The target is an Imm53 family immunity protein from Actinoplanes.

Target sequence: MVLPDRVADDYFDYLANWYAAQCDDDWEHEFGIRLQTLDNPGWNLQIDLVGTELEGQVLGMTRRDLEGGGWIVVAADGALFEVSCDPMSLRLAIHEFKQLVESD

Starting binder: QSEEEILERLQRLAENNPVAFRFYLLSMRAALAEDPGLDLGAMLAMTEEFLDYAEEHPQHFTNNRSARYARRAQ

Modelled complex:
């Protein structure tokens, strides 16, 4: 049996599945995921960690310059995970969250 | 730079750039979680460093959409 190569990462599906797993008719009424654009320009992604298995996970703020003039800023304080990034790096922003989830 | 000047800059950031201020708070809370004994001098140095960064890279935090739409209304 030969498995097909994955054509693209399912980062939006990953995020959707994670969100659905948090929903218990209580959590999603106070907490969730917020994605918005920045006007200079870029993306901002906020994910609430309170009440999830990630509560208490911290990441000191990191700032990375990316090839091609891209950039990403990531931080988490145990209650909120937040990323800002250039317009072309939204997949990387979601990847950073995936790494937090999978790092234990 | 004096403690008072740093705190005034921080207050202005909180009033004018909620995204940047949120990253500041996340950064400080993460630092305190990793070192609960972090003293005031170190906290002020971190605050000044963040303020310098945010002021030099406003594009990483700013959402001025309302003001931008007003300027483009012709």
């Amino acid at each position: 049996m030969v498995l097909p190569d994955r054509v693209a990462d399912d980062y939006f599906d990953y995020l959707a599945n994670w969100y659905a797993a948090q929903c218990d008719d209580d959590w999603e009424h106070e907490f969730g995921i917020r994605l918005q654009t920045l006007d200079n320009p870029g993306w901002n992604l906020q994910i609430d960690l309170v009440g999830t298995e990630l509560e208490g996970q911290v990441l000191g703020m990191t700032r990375r310059d990316l090839e091609g003039g891209g950039w990403i800023v990531v931080a988490a304080d145990g209650a909120l995970f937040e990323v800002s990034c250039d317009p072309m790096s939204l997949r990387l922003a979601i990847h950073e969250f995936k790494q937090l989830v999978e790092s234990d | 730079q004096s403690e008072e000047e740093i705190l005034e800059r921080l207050q202005r950031l909180a009033e004018n750039n909620p995204v940047a201020f949120r990253f500041y708070l996340l950064s400080m809370r993460a630092a305190l979680a990793e070192d609960p004994g972090l003293d005031l001098g170190a906290m002020l140095a971190m605050t000044e460093e963040f303020l310098d960064y945010a002021e030099e890279h406003p594009q990483h935090f700013t959402n001025n959409r309302s003001a931008r739409y007003a300027r483009r209304a012709q």

Every structure here is a computer model, and every effect on binding is predicted from those models, not measured.

The first candidate combines A30L, E49F and H60F, and is inferior to the starting design by the score. In the starting binder, Glu49 on helix 3 forms a salt bridge with the target's Arg63, loop residue His60 rests against the target's Trp71, and Ala30 on helix 2 only grazes the surface. All three become more hydrophobic, and phenylalanine cannot keep the salt bridge. The variant has no reliable bound model, however, so the cause is uncertain. The starting design remains the running best.

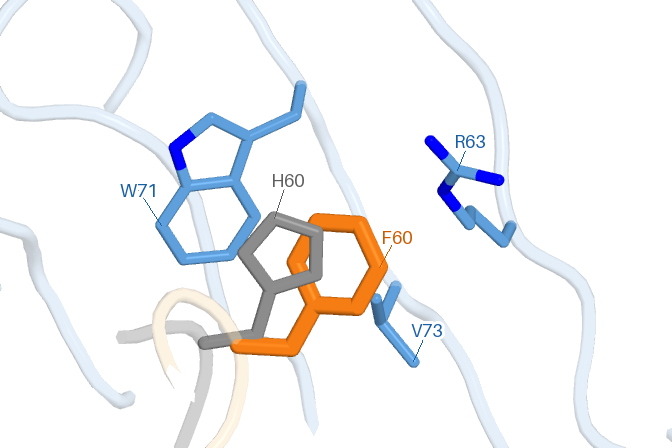
H60F beside the target's Arg63, Trp71 and Val73, with the old side chain in gray, the new one in orange and target residues in blue. Each close-up shows one of several predicted models, with close polar atoms joined by dashes; the text counts only contacts that most of the models share.

Next come F23L, L26D and R29Y, all on helix 2, and predicted affinity is lower. The binder's Phe23 normally lies across the target's strands, touching Met61, Val73 to Ala75 and Glu82 to Ser84. Its neighbor Leu26 meets the target's Ala75, Asp77 and Leu80, while Arg29 pairs with that same aspartate. The new arrangement is unclear, but shrinking the side chain at 23, putting an acid near Asp77 and removing its positive partner could each hurt.

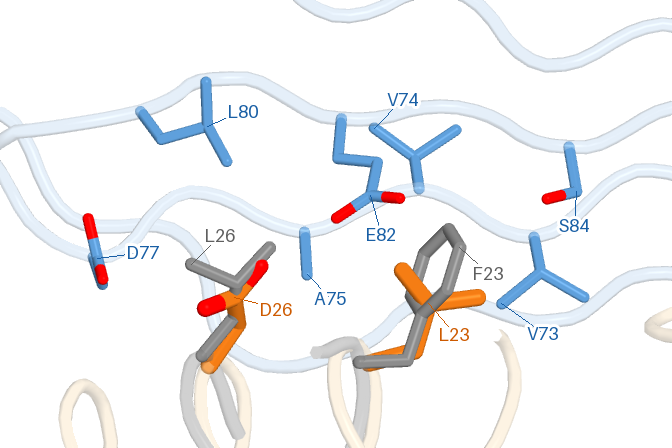
F23L and L26D with the target's Val73, Ala75, Asp77 and Leu80.

With R22Q, F23T and R68K, the design is disfavored by the calculation. The binder's Arg22, on helix 2, has a salt bridge to the target's Glu82 that neutral glutamine cannot make, and threonine offers far less surface than Phe23. On helix 4, lysine at least keeps the charge that pairs Arg68 with the target's Asp39. Without a trustworthy pose, the helix 2 mutations are only suspects.

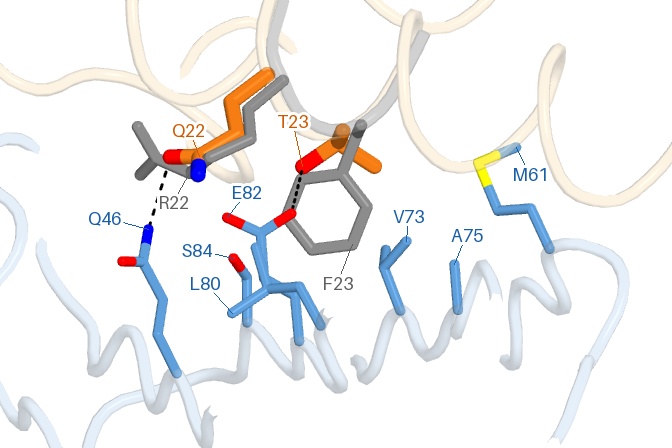
F23T and R22Q near the target's Gln46, Met61, Val73 and Glu82.

V19R, F23L and R68G together give lower predicted affinity. The binder's Val19 sits at the fringe of the interface, near the target's Asn44, Glu82 and Ser84, and the model cannot say where a long arginine would go. Leucine probably covers the strands less fully than phenylalanine, while glycine gives up the salt bridge to the target's Asp39 and may loosen helix 4.

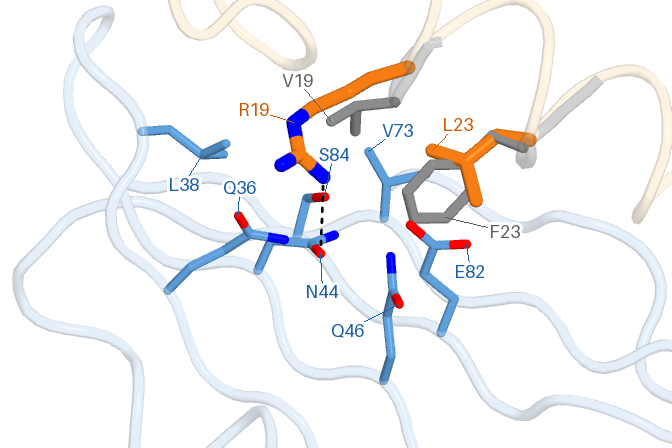
F23L and V19R with the target's Asn44, Val73, Glu82 and Ser84.

Pairing R22H with Y53E leaves predicted affinity about the same. The binder's His22 hydrogen-bonds to the target's Glu82, replacing arginine's salt bridge and its contacts with the target's Gln46 and Leu80. On helix 3, Glu53 trades tyrosine's packing against the target's Met61 and Arg63 for a salt bridge to Arg63. The binder's Phe61 also settles against that arginine, while its Asn64 loses a backbone hydrogen bond to the target's Asp39. Gains and losses seem to cancel, and neither mutation is kept.

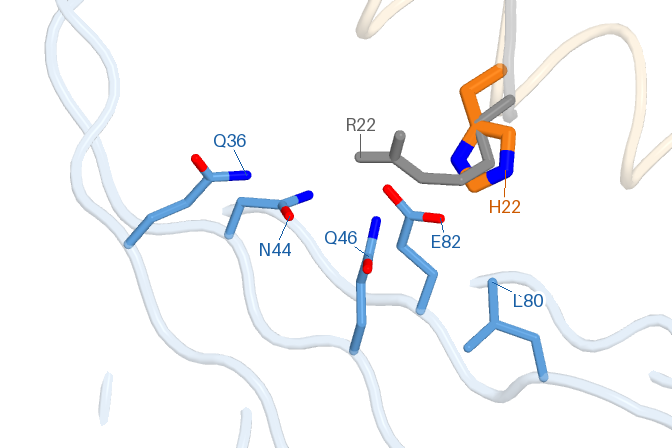
R22H beside the target's Gln46, Leu80 and Glu82.

The next set of mutations, F23W, A30L and H60Y, is disfavored by the calculation. Each enlarges a binder side chain. Tryptophan may be too big for the patch around the target's Val73 where Phe23 fits, and Leu30 could crowd the target's loop at Val58 to Gly60. No dependable structure emerges to check either idea.

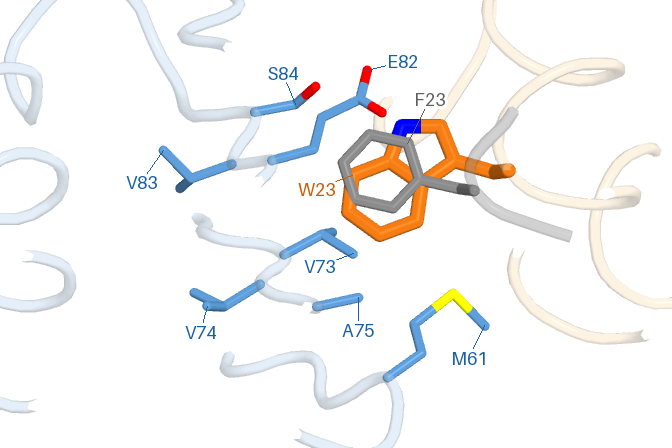
F23W among the target's Met61, Val73, Ala75 and Glu82.

A candidate carrying L26Y and R65E is inferior by the score, and its placement on the target is unresolved. Tyrosine may overfill leucine's spot by the target's Ala75 and Leu80. On helix 4, the binder's Arg65 hydrogen-bonds to the target's Thr37 and, through its backbone, to Asp39, an acid that could repel the incoming glutamate.

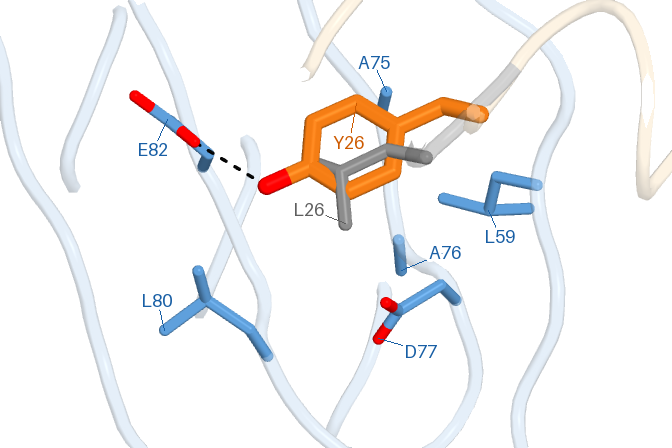
L26Y next to the target's Ala75, Asp77 and Leu80.

When F23T is joined by N63H, predicted affinity is lower. The binder's loop residue Asn63 only brushes the target's Gln36, Thr37 and Asp39, so exchanging the broad Phe23 ring for a small polar side chain looks like the likelier cause. The mutations come together and yield no firm pose, so this remains an inference.

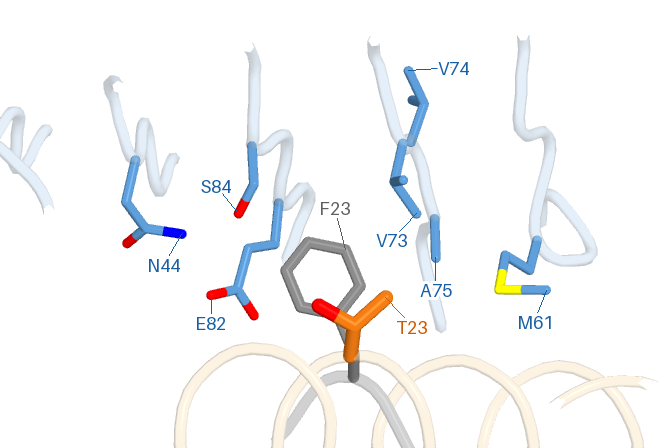
F23T with the target's Met61, Val73, Ala75 and Ser84.

A30D with F50L is disfavored by the calculation. Aspartate brings a charge close to the target's Val58 and Leu59, where it may lose water without finding a partner. On helix 3, the binder's Phe50 leans on the target's Met61, which leucine might reach less well. The modelled complex is too uncertain to tell these apart.

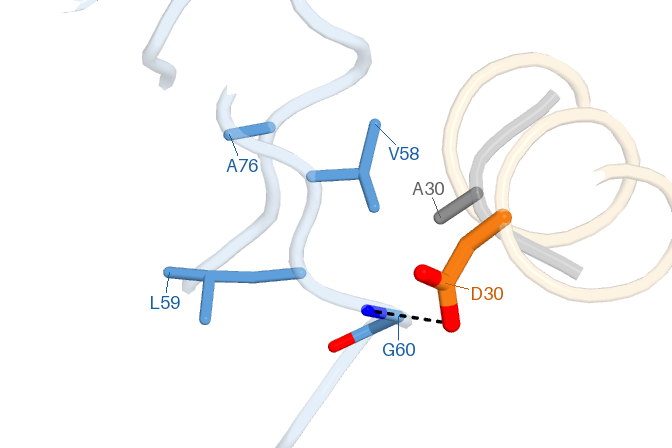
A30D near the target's Val58, Leu59, Gly60 and Ala76.

The next mutations are S27H and T62Y, and the modelled interface improves. On helix 2, the binder's Ser27 hardly reaches the target's Met61, whereas the longer histidine both lies against it and hydrogen-bonds to its backbone. In the binder's loop, Tyr62 makes only glancing contact, giving up threonine's backbone hydrogen bond with the target's Asp39 and its packing against Asn40. The binder's Arg65 also loses its hydrogen bond to the target's Thr37. The contacts suggest His27 as the source of the gain, though it is not tested alone. Both mutations enter the running best.

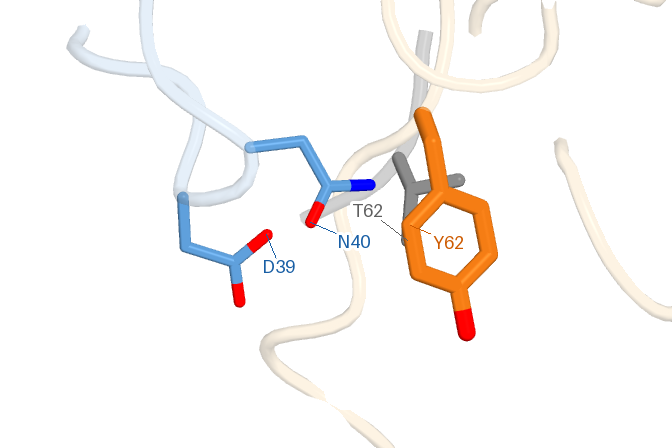
T62Y beside the target's Asp39 and Asn40.

Adding L26A, Q59D and N64S to that design makes predicted affinity far lower. The binder's Asp59, in the loop, now touches the target's Asn40, and Ser64 on helix 4 hydrogen-bonds to the target's Asp39. But Ala26 reaches only the target's Asp77, letting go of Ala75 and Leu80. The binder's Arg22 and Glu34 also slip off the target's Leu80 and Val58, respectively, although its Arg29 gains contacts with Val58 and Asp77. Lost hydrophobic packing plausibly outweighs the additions, and the candidate is dropped.

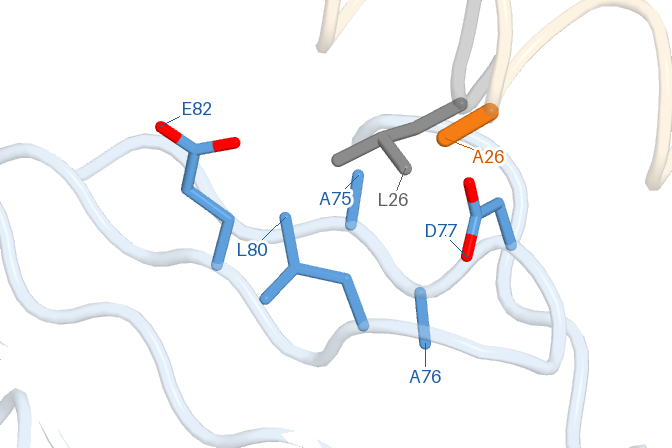
L26A with the target's Ala75, Asp77 and Leu80.

Q59D and N64S return alongside S66E, and this candidate is far superior by the score. The binder's Asp59 again meets the target's Asn40, and Ser64 holds the target's Asp39 through both backbone and hydroxyl, where the old residues made only faint contact. Binder position 66, previously without a steady partner, now extends a glutamate to hydrogen-bond with the target's Gln36.

Further hydrogen bonds form from the binder's His60, Tyr62 and Asn63 to the target's Ser84, Asp39 and Gln36, respectively, while the binder's Phe61 leaves the target's Met61. The whole segment appears better seated. The contrast with the previous candidate could reflect keeping Leu26, adding Glu66 or both. All three mutations join the running best.

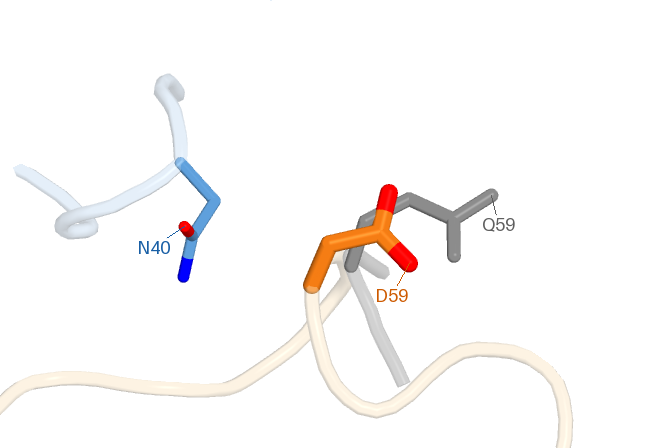
Q59D next to the target's Asn40.

R22T, E34V and Y53R are strongly disfavored by the calculation, which finds no convincing pose. Threonine cannot reproduce the salt bridge from the binder's Arg22 to the target's Glu82. Valine alters the contact with the target's Val58 and is a poorer helix former than glutamate. Arginine at binder position 53 puts a positive charge by the target's Arg63, where repulsion is plausible.

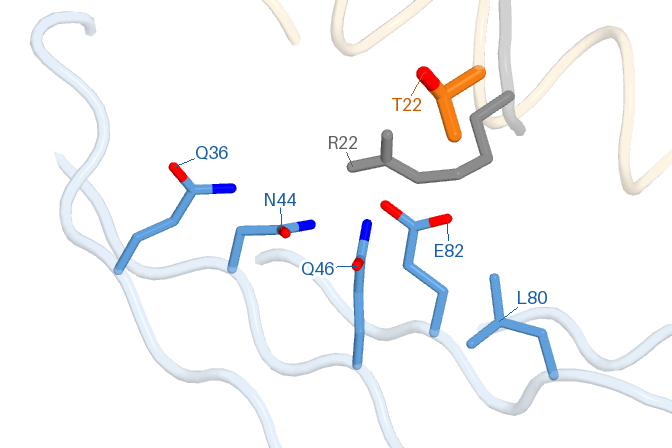
R22T near the target's Gln46, Leu80 and Glu82.

With R22K, F23W and Y62N, predicted affinity is much lower. Lysine keeps the charge facing the target's Glu82, and asparagine could in principle keep the backbone hydrogen bond to the target's Asp39. That casts suspicion on the bulky tryptophan again, but it is not tested alone and its contacts cannot be reliably modelled.

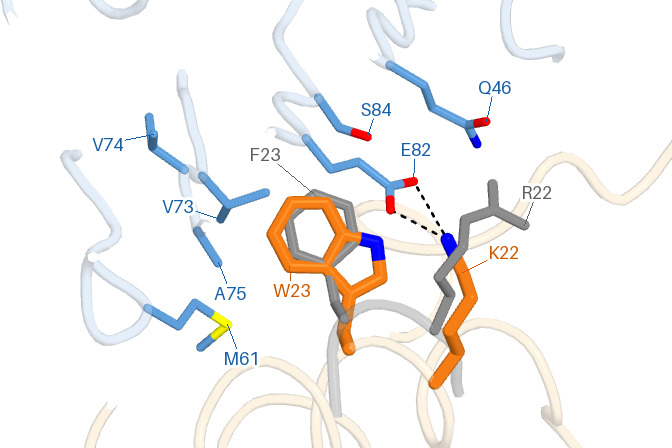
F23W and R22K with the target's Gln46, Met61, Val73 and Glu82.

The pair R22I and L26Y is far inferior by the score. Isoleucine removes a positive partner for the target's Glu82, and tyrosine puts a large ring where leucine fits against the target's Ala75 and Leu80. Either could unseat helix 2, though no clear bound structure is available to show it.

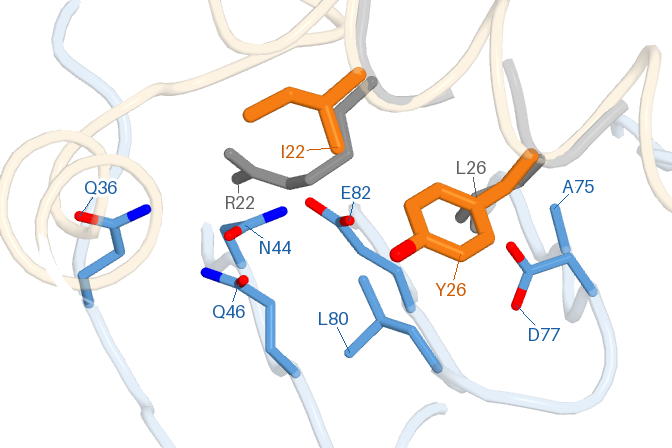
L26Y and R22I, laid onto the earlier design's pose, with the target's Ala75, Asp77, Leu80 and Glu82.

After R22Q, F23M and H60R, the modelled interface deteriorates sharply. The binder's Gln22 hydrogen-bonds to the target's Gln46 and Glu82 but loses the salt bridge. Met23 still touches the target's Met61, Val73 and Glu82, yet misses Val74, Ala75, Val83 and Ser84. Arg60 stays on the target's Trp71 and swaps a backbone hydrogen bond to Ser84 for a salt bridge with the target's Asp65.

Elsewhere, the binder's His27 and Glu66 lose their hydrogen bonds. New contacts, including a salt bridge from the binder's Glu49 to the target's Arg63, apparently cannot offset those losses and the thinner coverage of the strands.

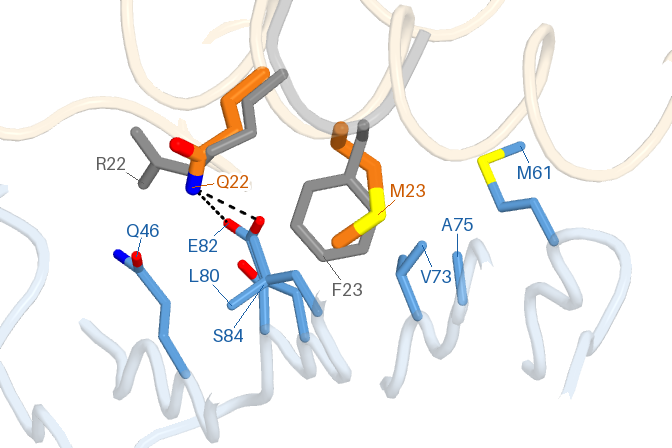
F23M and R22Q among the target's Gln46, Met61, Val73 and Glu82.

V19L, L26W and E34L give a much lower predicted affinity. Leucine replaces the binder's peripheral Val19 and its Glu34, which touches the target's Val58, while tryptophan adds considerable bulk by the target's Ala75 and Leu80. Crowding at binder position 26 would agree with the tyrosine candidates, but the pose is too doubtful to confirm it.

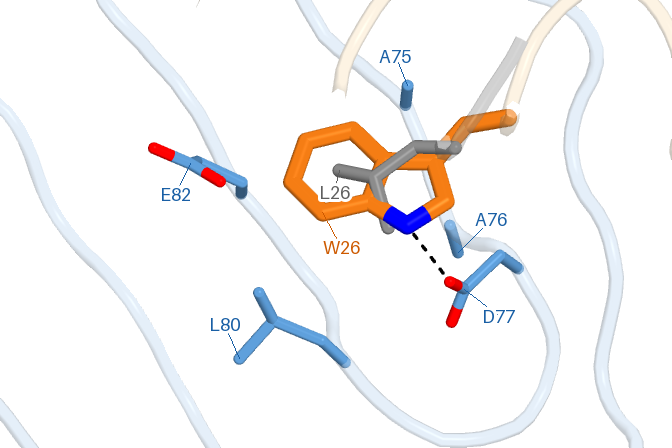
L26W beside the target's Ala75, Asp77 and Leu80.

The best design overall carries S27H, Q59D, T62Y, N64S and S66E. It is far superior to the start by the score, and its interface is predicted with confidence.

Final binder: QSEEEILERLQRLAENNPVAFRFYLLHMRAALAEDPGLDLGAMLAMTEEFLDYAEEHPDHFYNSREARYARRAQ

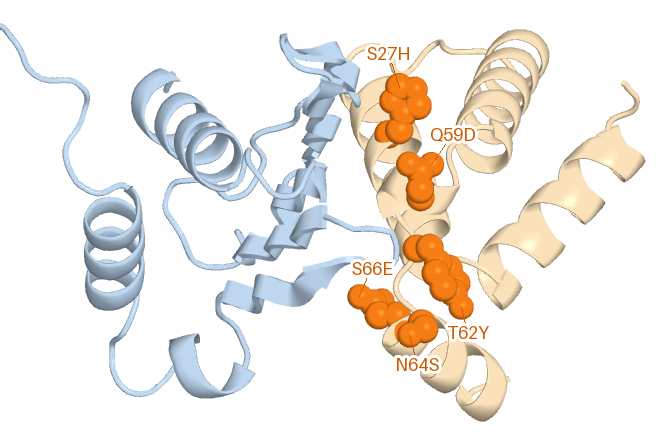
The final complex, with the target in pale blue, the binder in pale orange and side chains that differ from the start as orange spheres.

The predictions favor a binder whose helix 2 fits closely against the target's strands. That means phenylalanine at position 23 and leucine at 26, flanked by Arg22 and Arg29 to pair with the target's Glu82 and Asp77. Histidine at 22 is tolerated, at least alongside Y53E. The target's Met61 is well served by a cluster of binder rings, His27, Phe50 and Tyr53, with the histidine also hydrogen-bonding to its backbone.

In the binder's loop and helix 4, the calculation favors mostly polar contacts: Asp59 against the target's Asn40, His60 on its Trp71, Ser64 and the Tyr62 backbone bonded to its Asp39, Arg65 to its Thr37, and Asn63 and Glu66 to its Gln36.

Because mutations always come in groups here, the warnings rest on patterns. Every candidate that changes the binder's Phe23 or Leu26, to something larger or smaller, is disfavored, as is every one that enlarges Ala30. It also looks best to avoid facing the target's Asp39, Asp77 or Arg63 with a like charge.